# An antibody Fv against a molybdopterin synthase sulfur carrier subunit

The target, a molybdopterin synthase sulfur carrier subunit from unclassified Chloroflexota: MARLRIPTVLRPLAGGAAVVDVPAGSLGSLREAIRGGYPALAERVYGSDGRVREFVSVFVDGEDARDLGDDRPIGEGSEVVLLPAISGGA

The starting Fv: VH: EVQLVESGPGLVKPSETLSLTCTVSRFSVSDDLRTWIRQPPGKGLEWIGGIYGERLTFYSSWAKSRVTISVDTSKNQFSLKLSSVTAADTAVYYCARGEELYPGFHNRFALWGQGTLVTVSS VL: DIQMTQSPSSLSASVGDRVTITCQSIKSISSYFFGWYQQKPGKAPKLLIYETSTLQSGVPSRFSGSGSGTDFTLTISSLQPEDFATYYCAGDLNGGYSLTFGQGTKVEIK

Predicted starting complex, target first:
Amino acid sequence: MARLRIPTVLRPLAGGAAVVDVPAGSLGSLREAIRGGYPALAERVYGSDGRVREFVSVFVDGEDARDLGDDRPIGEGSEVVLLPAISGGA
Amino acid sequence: EVQLVESGPGLVKPSETLSLTCTVSRFSVSDDLRTWIRQPPGKGLEWIGGIYGERLTFYSSWAKSRVTISVDTSKNQFSLKLSSVTAADTAVYYCARGEELYPGFHNRFALWGQGTLVTVSS
Amino acid sequence: DIQMTQSPSSLSASVGDRVTITCQSIKSISSYFFGWYQQKPGKAPKLLIYETSTLQSGVPSRFSGSGSGTDFTLTISSLQPEDFATYYCAGDLNGGYSLTFGQGTKVEIK
Repeated sequence: MARLRIPTVLRPLAGGAAVVDVPAGSLGSLREAIRGGYPALAERVYGSDGRVREFVSVFVDGEDARDLGDDRPIGEGSEVVLLPAISGGA
Repeated sequence: EVQLVESGPGLVKPSETLSLTCTVSRFSVSDDLRTWIRQPPGKGLEWIGGIYGERLTFYSSWAKSRVTISVDTSKNQFSLKLSSVTAADTAVYYCARGEELYPGFHNRFALWGQGTLVTVSS
Repeated sequence: DIQMTQSPSSLSASVGDRVTITCQSIKSISSYFFGWYQQKPGKAPKLLIYETSTLQSGVPSRFSGSGSGTDFTLTISSLQPEDFATYYCAGDLNGGYSLTFGQGTKVEIK
């Protein structure tokens, strides 16, 4: 299992959870696991094309996942962090 | 109320590794951005890096090759290791914590430890 | 390379004076990531202002912050004896996930 860490402002979209377990696999399987378990969270994180939205960052073991392919591995014991991206002045 | 306390050796020999721990008095260390900042005697503040969660680290450009920041959630601690120290690494080292992480790293480090002096000397 | 420059580096002032400290960065900084810290000798820095102009809880209203882009200002409208300290601007010049401090401005009794 890997862990998905959810920042305070997104926790209402995950039933209040700060950390949830997700299957190891890939960025693609992570997206599908989030879509299946937390559809409101998935809608905030991912666009219709499956790419991470401009307003969120996804980090896998400290590496920014933006523009990485769906095949990027997520191992057992990995930490996946969601951070709302910071836009200027907003 | 959250308090931060730095601990570790006050004297480190050149070429060795400086190792410090920040103990947080309340709640999971993994919930907020935790950071290390240093201040050489008589000089200004210098950000070293920080950690969010257990593994998401951010480092200043000079720190990337020499610094490891890590977390021990079972002890509510986060740590700094700075390798290959020289006299230029003599400083007061502070740990600090943000109160709000959304969106990302608001520059709102309201909670600081009292600092610990580390001297690099043979 | 110097990334954030405060002006002046030091100043002498009397109680009651209006004090203005500027901070200029080499890159634009989002207002959300810019702040000011106060430090007295032997003490940890204290957050004064975050998000450019928002006072941290417990900070007197004589402190104010303003600016945008590359130019930011801290103003103390009427200097008090407890305000003699060193002031640091701080901001994120990399679009997130970093912090840079200015070199500091020491405010001394005239």

Binder residues are marked HC (heavy chain) or LC (light chain), and unmarked residues belong to the target. Numbering is sequential along each chain. All structures and binding outcomes here came from prediction, and none from experiment.

The site centred on a hydrophobic strand face of F59, V81 and L83, bordered by the charges of R3, R5, D61 and E79. Helical T8 and V9 lay to one side, and P84 to I86 led into the tail. At the start, CDR-H2 covered the strands, while CDR-H3 and the LC reached toward V9, L83 and I86. Each round mutated the template, the best design up to that point.

## The rim at R5, T8 and I86

In round 1, HC S30T, HC L101N and LC S31K together were predicted to improve binding. HC T30 preserved the serine's hydrogen bond to R5, HC N101 grazed V9, and LC K31 stayed clear of the target. HC E100 gained a hydrogen bond to T8, a plausible source of the benefit, though no single mutation could be credited. This variant became the template.

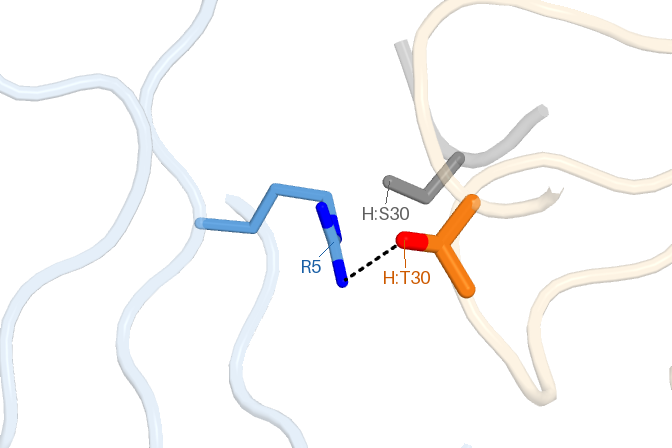
HC S30T beside R5, with the old side chain gray, the new one orange and target residues blue. Here and below, any dashes link polar atoms that lie close in one sampled model; a bond that most other predictions lack is treated as absent in the text.

In round 2, the binder with HC Y52V, HC E100K and HC F105S was predicted to underperform the template badly. It had no reliable pose. HC Y52 had lain against R5, V81 and L83, HC E100 had bonded to T8, and HC F105 had brushed L83 and P84. Shrinking both rings and reversing a charge may have removed too much support at once.

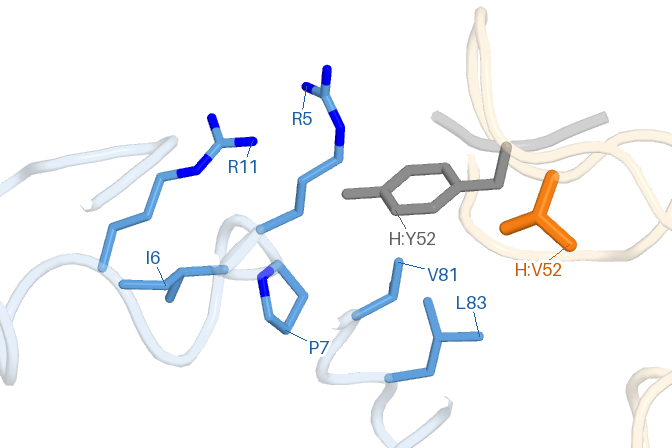
HC Y52V with R5, P7, V81 and L83.

Judged against the template, round 3's LC F33Y variant had a predicted hold that was neither firmer nor looser. Packing against I86 gave way to a hydrogen bond with its backbone, apparently an even trade. The template kept phenylalanine.

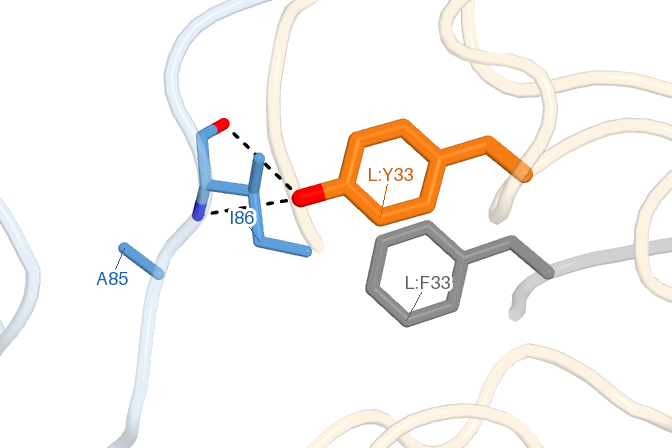
LC F33Y next to A85 and I86.

## The strand face and the neighbouring LC loops

In the round 4 model, HC E54D, HC R55Y, HC G104S and LC Y97I appeared to leave the binder worse at binding. HC E54 had formed a salt bridge with R3 and a backbone hydrogen bond to E79, whereas the shorter aspartate made no lasting contact. HC R55 had paired with D61 and bonded to G77 and E79, but tyrosine rested on R5 and V81 instead.

HC S104 skimmed I86 rather than P84, and LC I97 traded L83 packing and a bond to the P84 backbone for F59. The pose shifted, and the new packing seemingly could not replace the polar anchors. The variant was dropped.

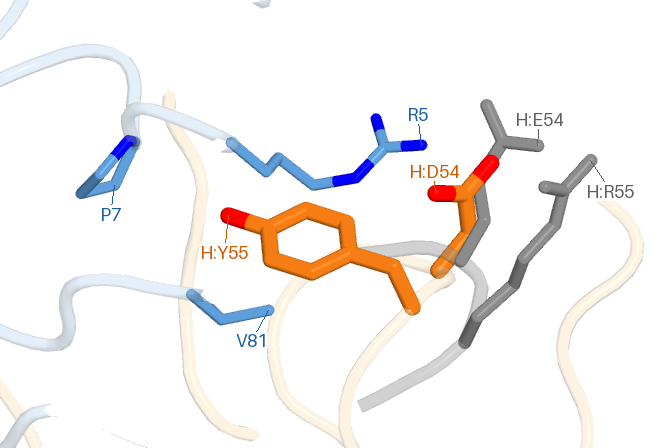
HC R55Y and HC E54D near R5, P7 and V81, with the old binder laid onto the new pose.

Benchmarked against the template in round 5, HC F58V ranked lower for predicted binding and was discarded. The phenylalanine had only brushed L83, yet the valine variant could not be placed with confidence. So light a contact did not explain the loss, although the ring may have supported neighbouring binder residues.

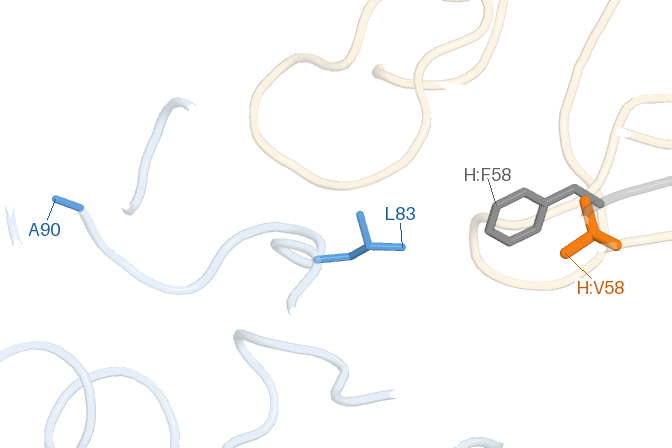
HC F58V with L83 and A90.

In round 6, the complex with the LC Y32N variant was predicted to bind more tightly than the template. Tyrosine had packed against I86, while asparagine made no persistent contact, so the contacts did not account for the gain. A smaller polar residue may have eased crowding near the tail. The mutation was carried forward.

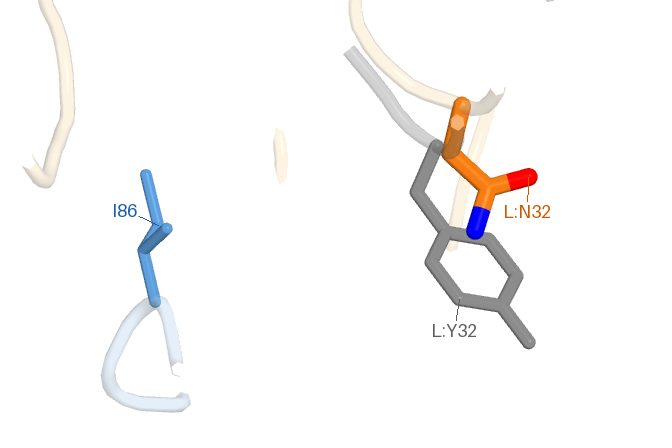
LC Y32N beside I86.

Round 7's HC R55E, HC L56F and HC P103L were predicted to impair binding severely, and the template stood. No dependable pose emerged. Glutamate replaced the partner of D61 with a like charge, and phenylalanine added bulk where HC L56 had fitted against F59, G62 and V81. HC P103 had made only glancing contact with P84.

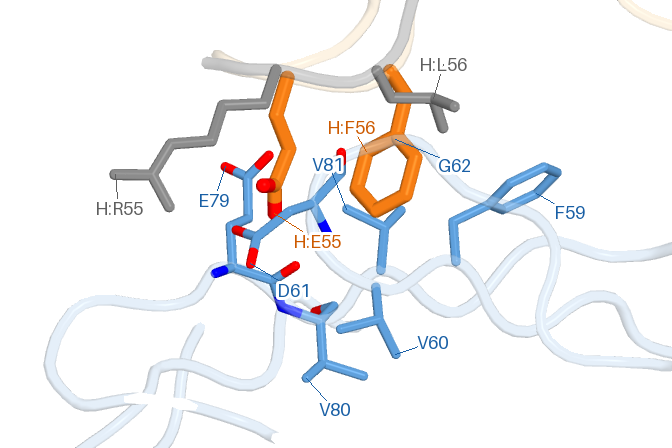
HC L56F and HC R55E near F59, D61, G62, E79 and V81, with the variant laid onto the earlier pose.

In round 8, the binder with HC L56I, HC G104A, LC G96R and LC Y97A was predicted to fall far short of the template. HC I56 kept F59 and V81 but lost G62, and HC A104 lost the glycine's light touch on P84. LC A97 gave up L83 and P84, merely grazing I86 and S87. LC R96, at a previously uninvolved position, paired with D67 but sat near the like charge of R66.

The pose moved, and HC E54 lost R3 and E79. New salt bridges, including one from HC R55 to E79, apparently did not compensate, and the variant was set aside.

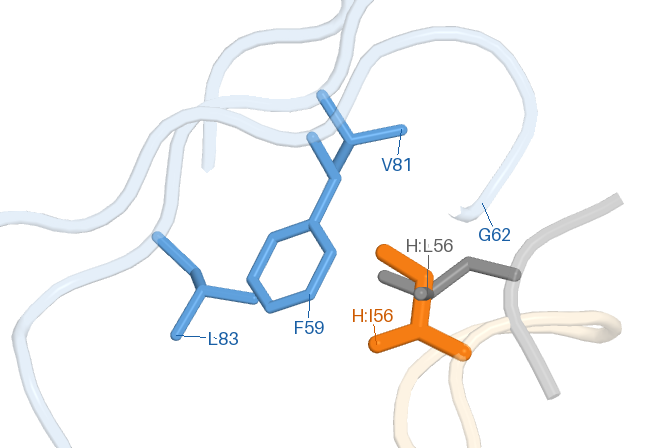
HC L56I against F59, G62, V81 and L83.

## The tail and the CDR-H2 contacts

Judged against the template, round 9's variant with LC S30N and LC F33Y had a looser predicted hold and was not kept. LC S30 had skimmed G89 and A90. Both new residues bonded to the I86 backbone, and LC Y33 retained the packing there, but HC E100 lost its bond to T8. That loss may have outweighed the gains. LC F33Y had been neutral on an earlier template, which cast suspicion on LC S30N or the combination.

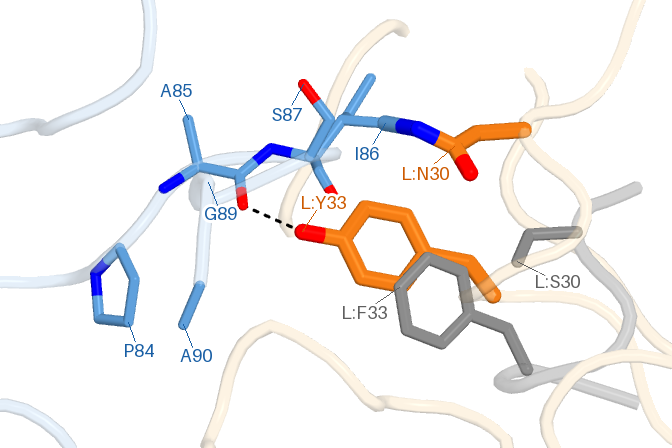
LC S30N and LC F33Y along the tail from P84 to A90.

In the round 10 model, HC D31R, HC F58W, HC G104K and HC F105W appeared to make the binder much worse at binding. Its placement was uncertain. HC D31 had been out of contact, HC F58 and HC G104 had lightly touched L83 and P84, and HC F105 had packed against A85 and I86. Every replacement was larger, so crowding was a reasonable guess. None was kept.

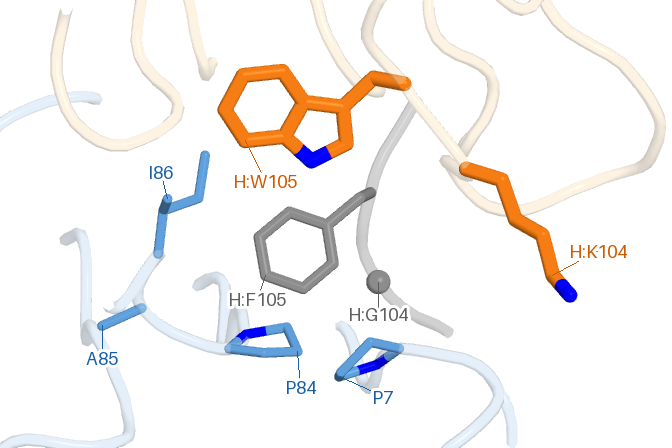
HC F105W and HC G104K near P7, P84, A85 and I86, with the variant laid onto the earlier pose.

Benchmarked against the template in round 11, HC R55E alone ranked far lower for predicted binding, without a credible pose. Arginine had packed against D61, formed a salt bridge with it, and bonded to the G77 backbone and to E79. Glutamate would instead face acidic D61 and E79, probably turning attraction into repulsion. This mutation could have sufficed for the round 7 result, and arginine stayed.

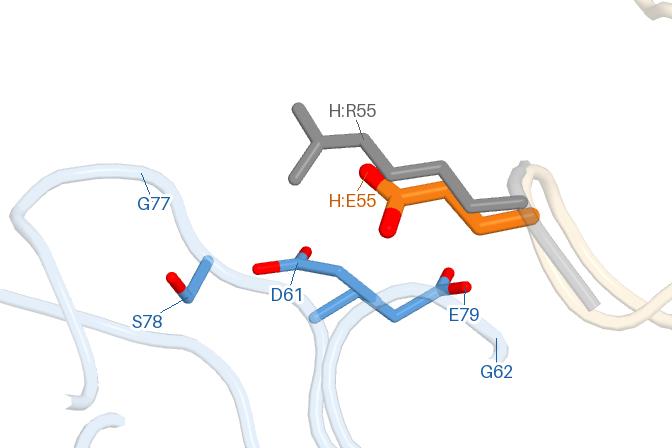
HC R55E near D61, G77 and E79, with the variant laid onto the earlier pose.

In round 12, the complex with the variant carrying HC Y52V, HC F58S, HC G104V and LC F33Y was predicted to bind far less tightly than the template. No trustworthy pose was found. The HC mutations removed two rings from around L83 and added bulk beside P84, while the LC mutation altered an I86 contact. Thinner cover over the strand face was a possible cause, consistent with rounds 2 and 5. The template was unchanged.

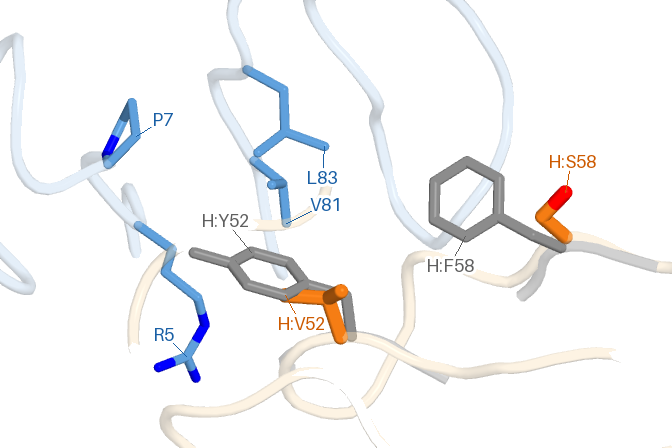
HC Y52V and HC F58S near R5, P7, V81 and L83, with the variant laid onto the earlier pose.

## The helical edge, L83 and I86

Round 13's HC R34S, HC Y102T, HC P103E and LC S98T were predicted to improve binding, and all were carried forward. HC position 34 and LC position 98 had no stable target contact before or after. HC T102 and HC E103 newly grazed V9, and the light contact with P84 remained. HC E100 added a hydrogen bond to the T8 backbone, suggesting that the mutations collectively seated CDR-H3 better.

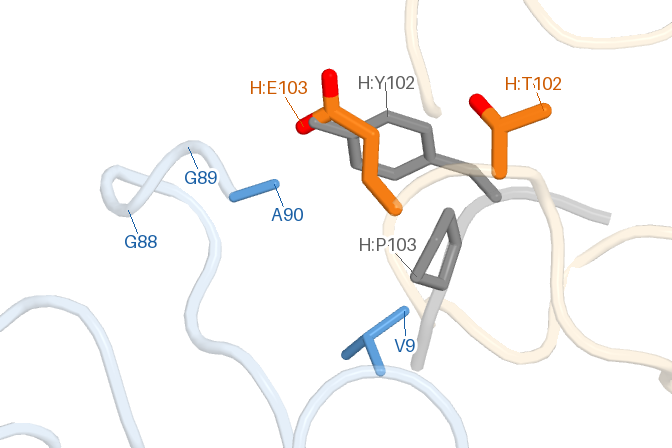
HC P103E and HC Y102T with V9, G88, G89 and A90.

In round 14, the binder with HC Y52L and LC Y97H was predicted to outbind the template, and replaced it. HC L52 kept the tyrosine's L83 contact but gave up R5 and V81. LC H97 also stayed on L83, losing the bond to the P84 backbone. At R5, a backbone hydrogen bond from HC T30 appeared and a salt bridge from HC E54 disappeared.

These contacts did not clearly explain the gain, but they showed that HC position 52 needed no aromatic ring. Leucine may have reached L83 where valine could not, though neither was tested alone.

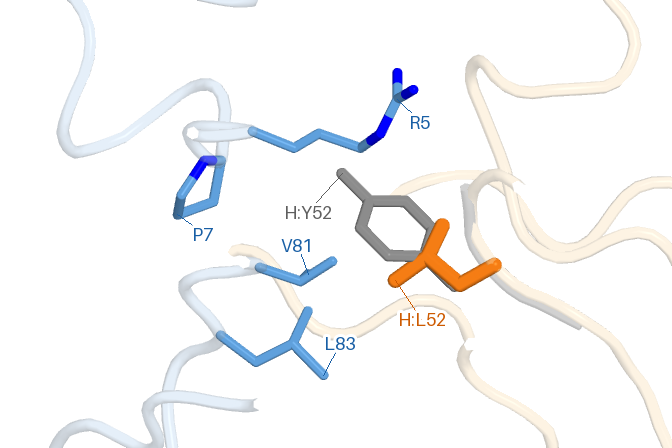
HC Y52L with R5, P7, V81 and L83.

Judged against the template, round 15's LC F33N variant had much the same predicted hold. Asparagine lost the I86 packing, while HC F58 settled against F59 and L83, perhaps in compensation. As in round 3, the position looked tolerant. Phenylalanine was retained.

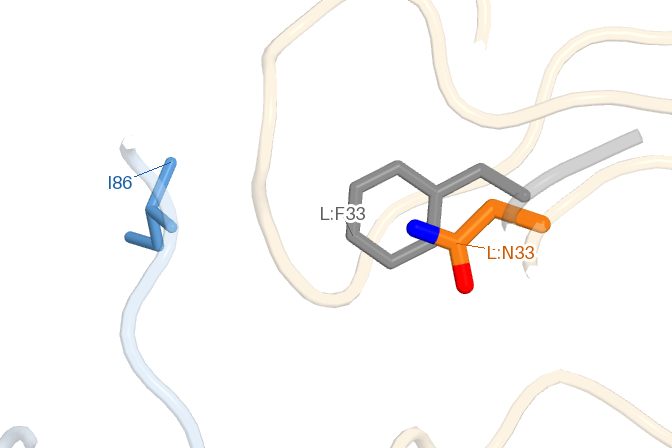
LC F33N beside I86.

In the round 16 model, HC E103M appeared to leave the binder no better or worse at binding, and was not adopted. Both side chains only skimmed V9 and P84, so the charge here probably mattered little.

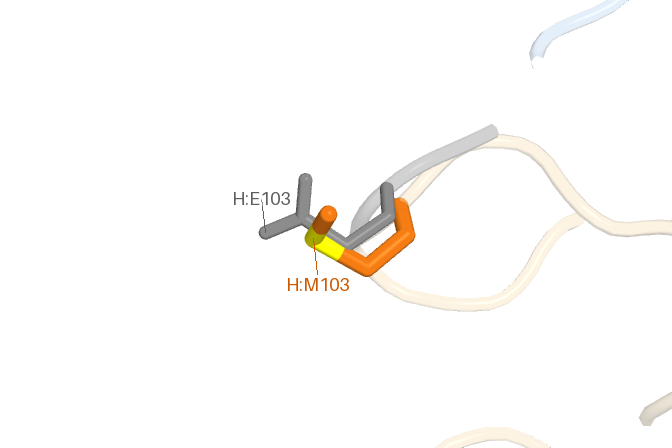
HC E103M, with no target residue close enough to be drawn.

## What the target wants from a binder

The best design came from round 14, with a confidently modelled interface and far better predicted binding than the start: VH: EVQLVESGPGLVKPSETLSLTCTVSRFSVTDDLSTWIRQPPGKGLEWIGGILGERLTFYSSWAKSRVTISVDTSKNQFSLKLSSVTAADTAVYYCARGEENTEGFHNRFALWGQGTLVTVSS VL: DIQMTQSPSSLSASVGDRVTITCQSIKSISKNFFGWYQQKPGKAPKLLIYETSTLQSGVPSRFSGSGSGTDFTLTISSLQPEDFATYYCAGDLNGGHTLTFGQGTKVEIK

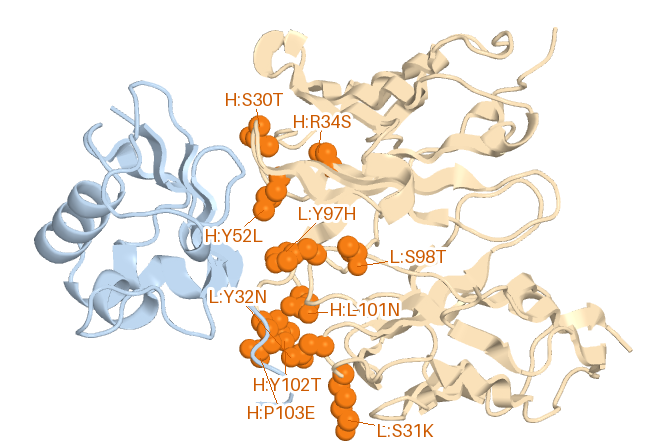
The whole final complex, with the target pale blue, the binder pale orange and side chains that differ from the start as orange spheres.

The predictions favored a hydrophobic centre held by polar anchors. The clearest preferences were arginine at HC 55, facing D61, G77 and E79, and phenylalanine over valine at HC 58. On less direct evidence, they favored glutamate at HC 54 for R3 and at HC 100 for T8, with a small polar residue at HC 30 beside R5.

In the centre, the favored design placed HC L56 on F59, G62 and V81, HC L52 and LC H97 on L83, and HC F105 along P84 to I86. Asparagine was preferred to tyrosine at LC 32, while LC 33 and HC 103 accepted varied chemistry.

The predictions argued most strongly against an acid at HC 55. Valine at HC 52, replacements for HC G104, and isoleucine or alanine at LC 97 also merited caution, though they appeared only alongside other mutations. Extra hydrogen bonds to the I86 backbone brought no predicted benefit.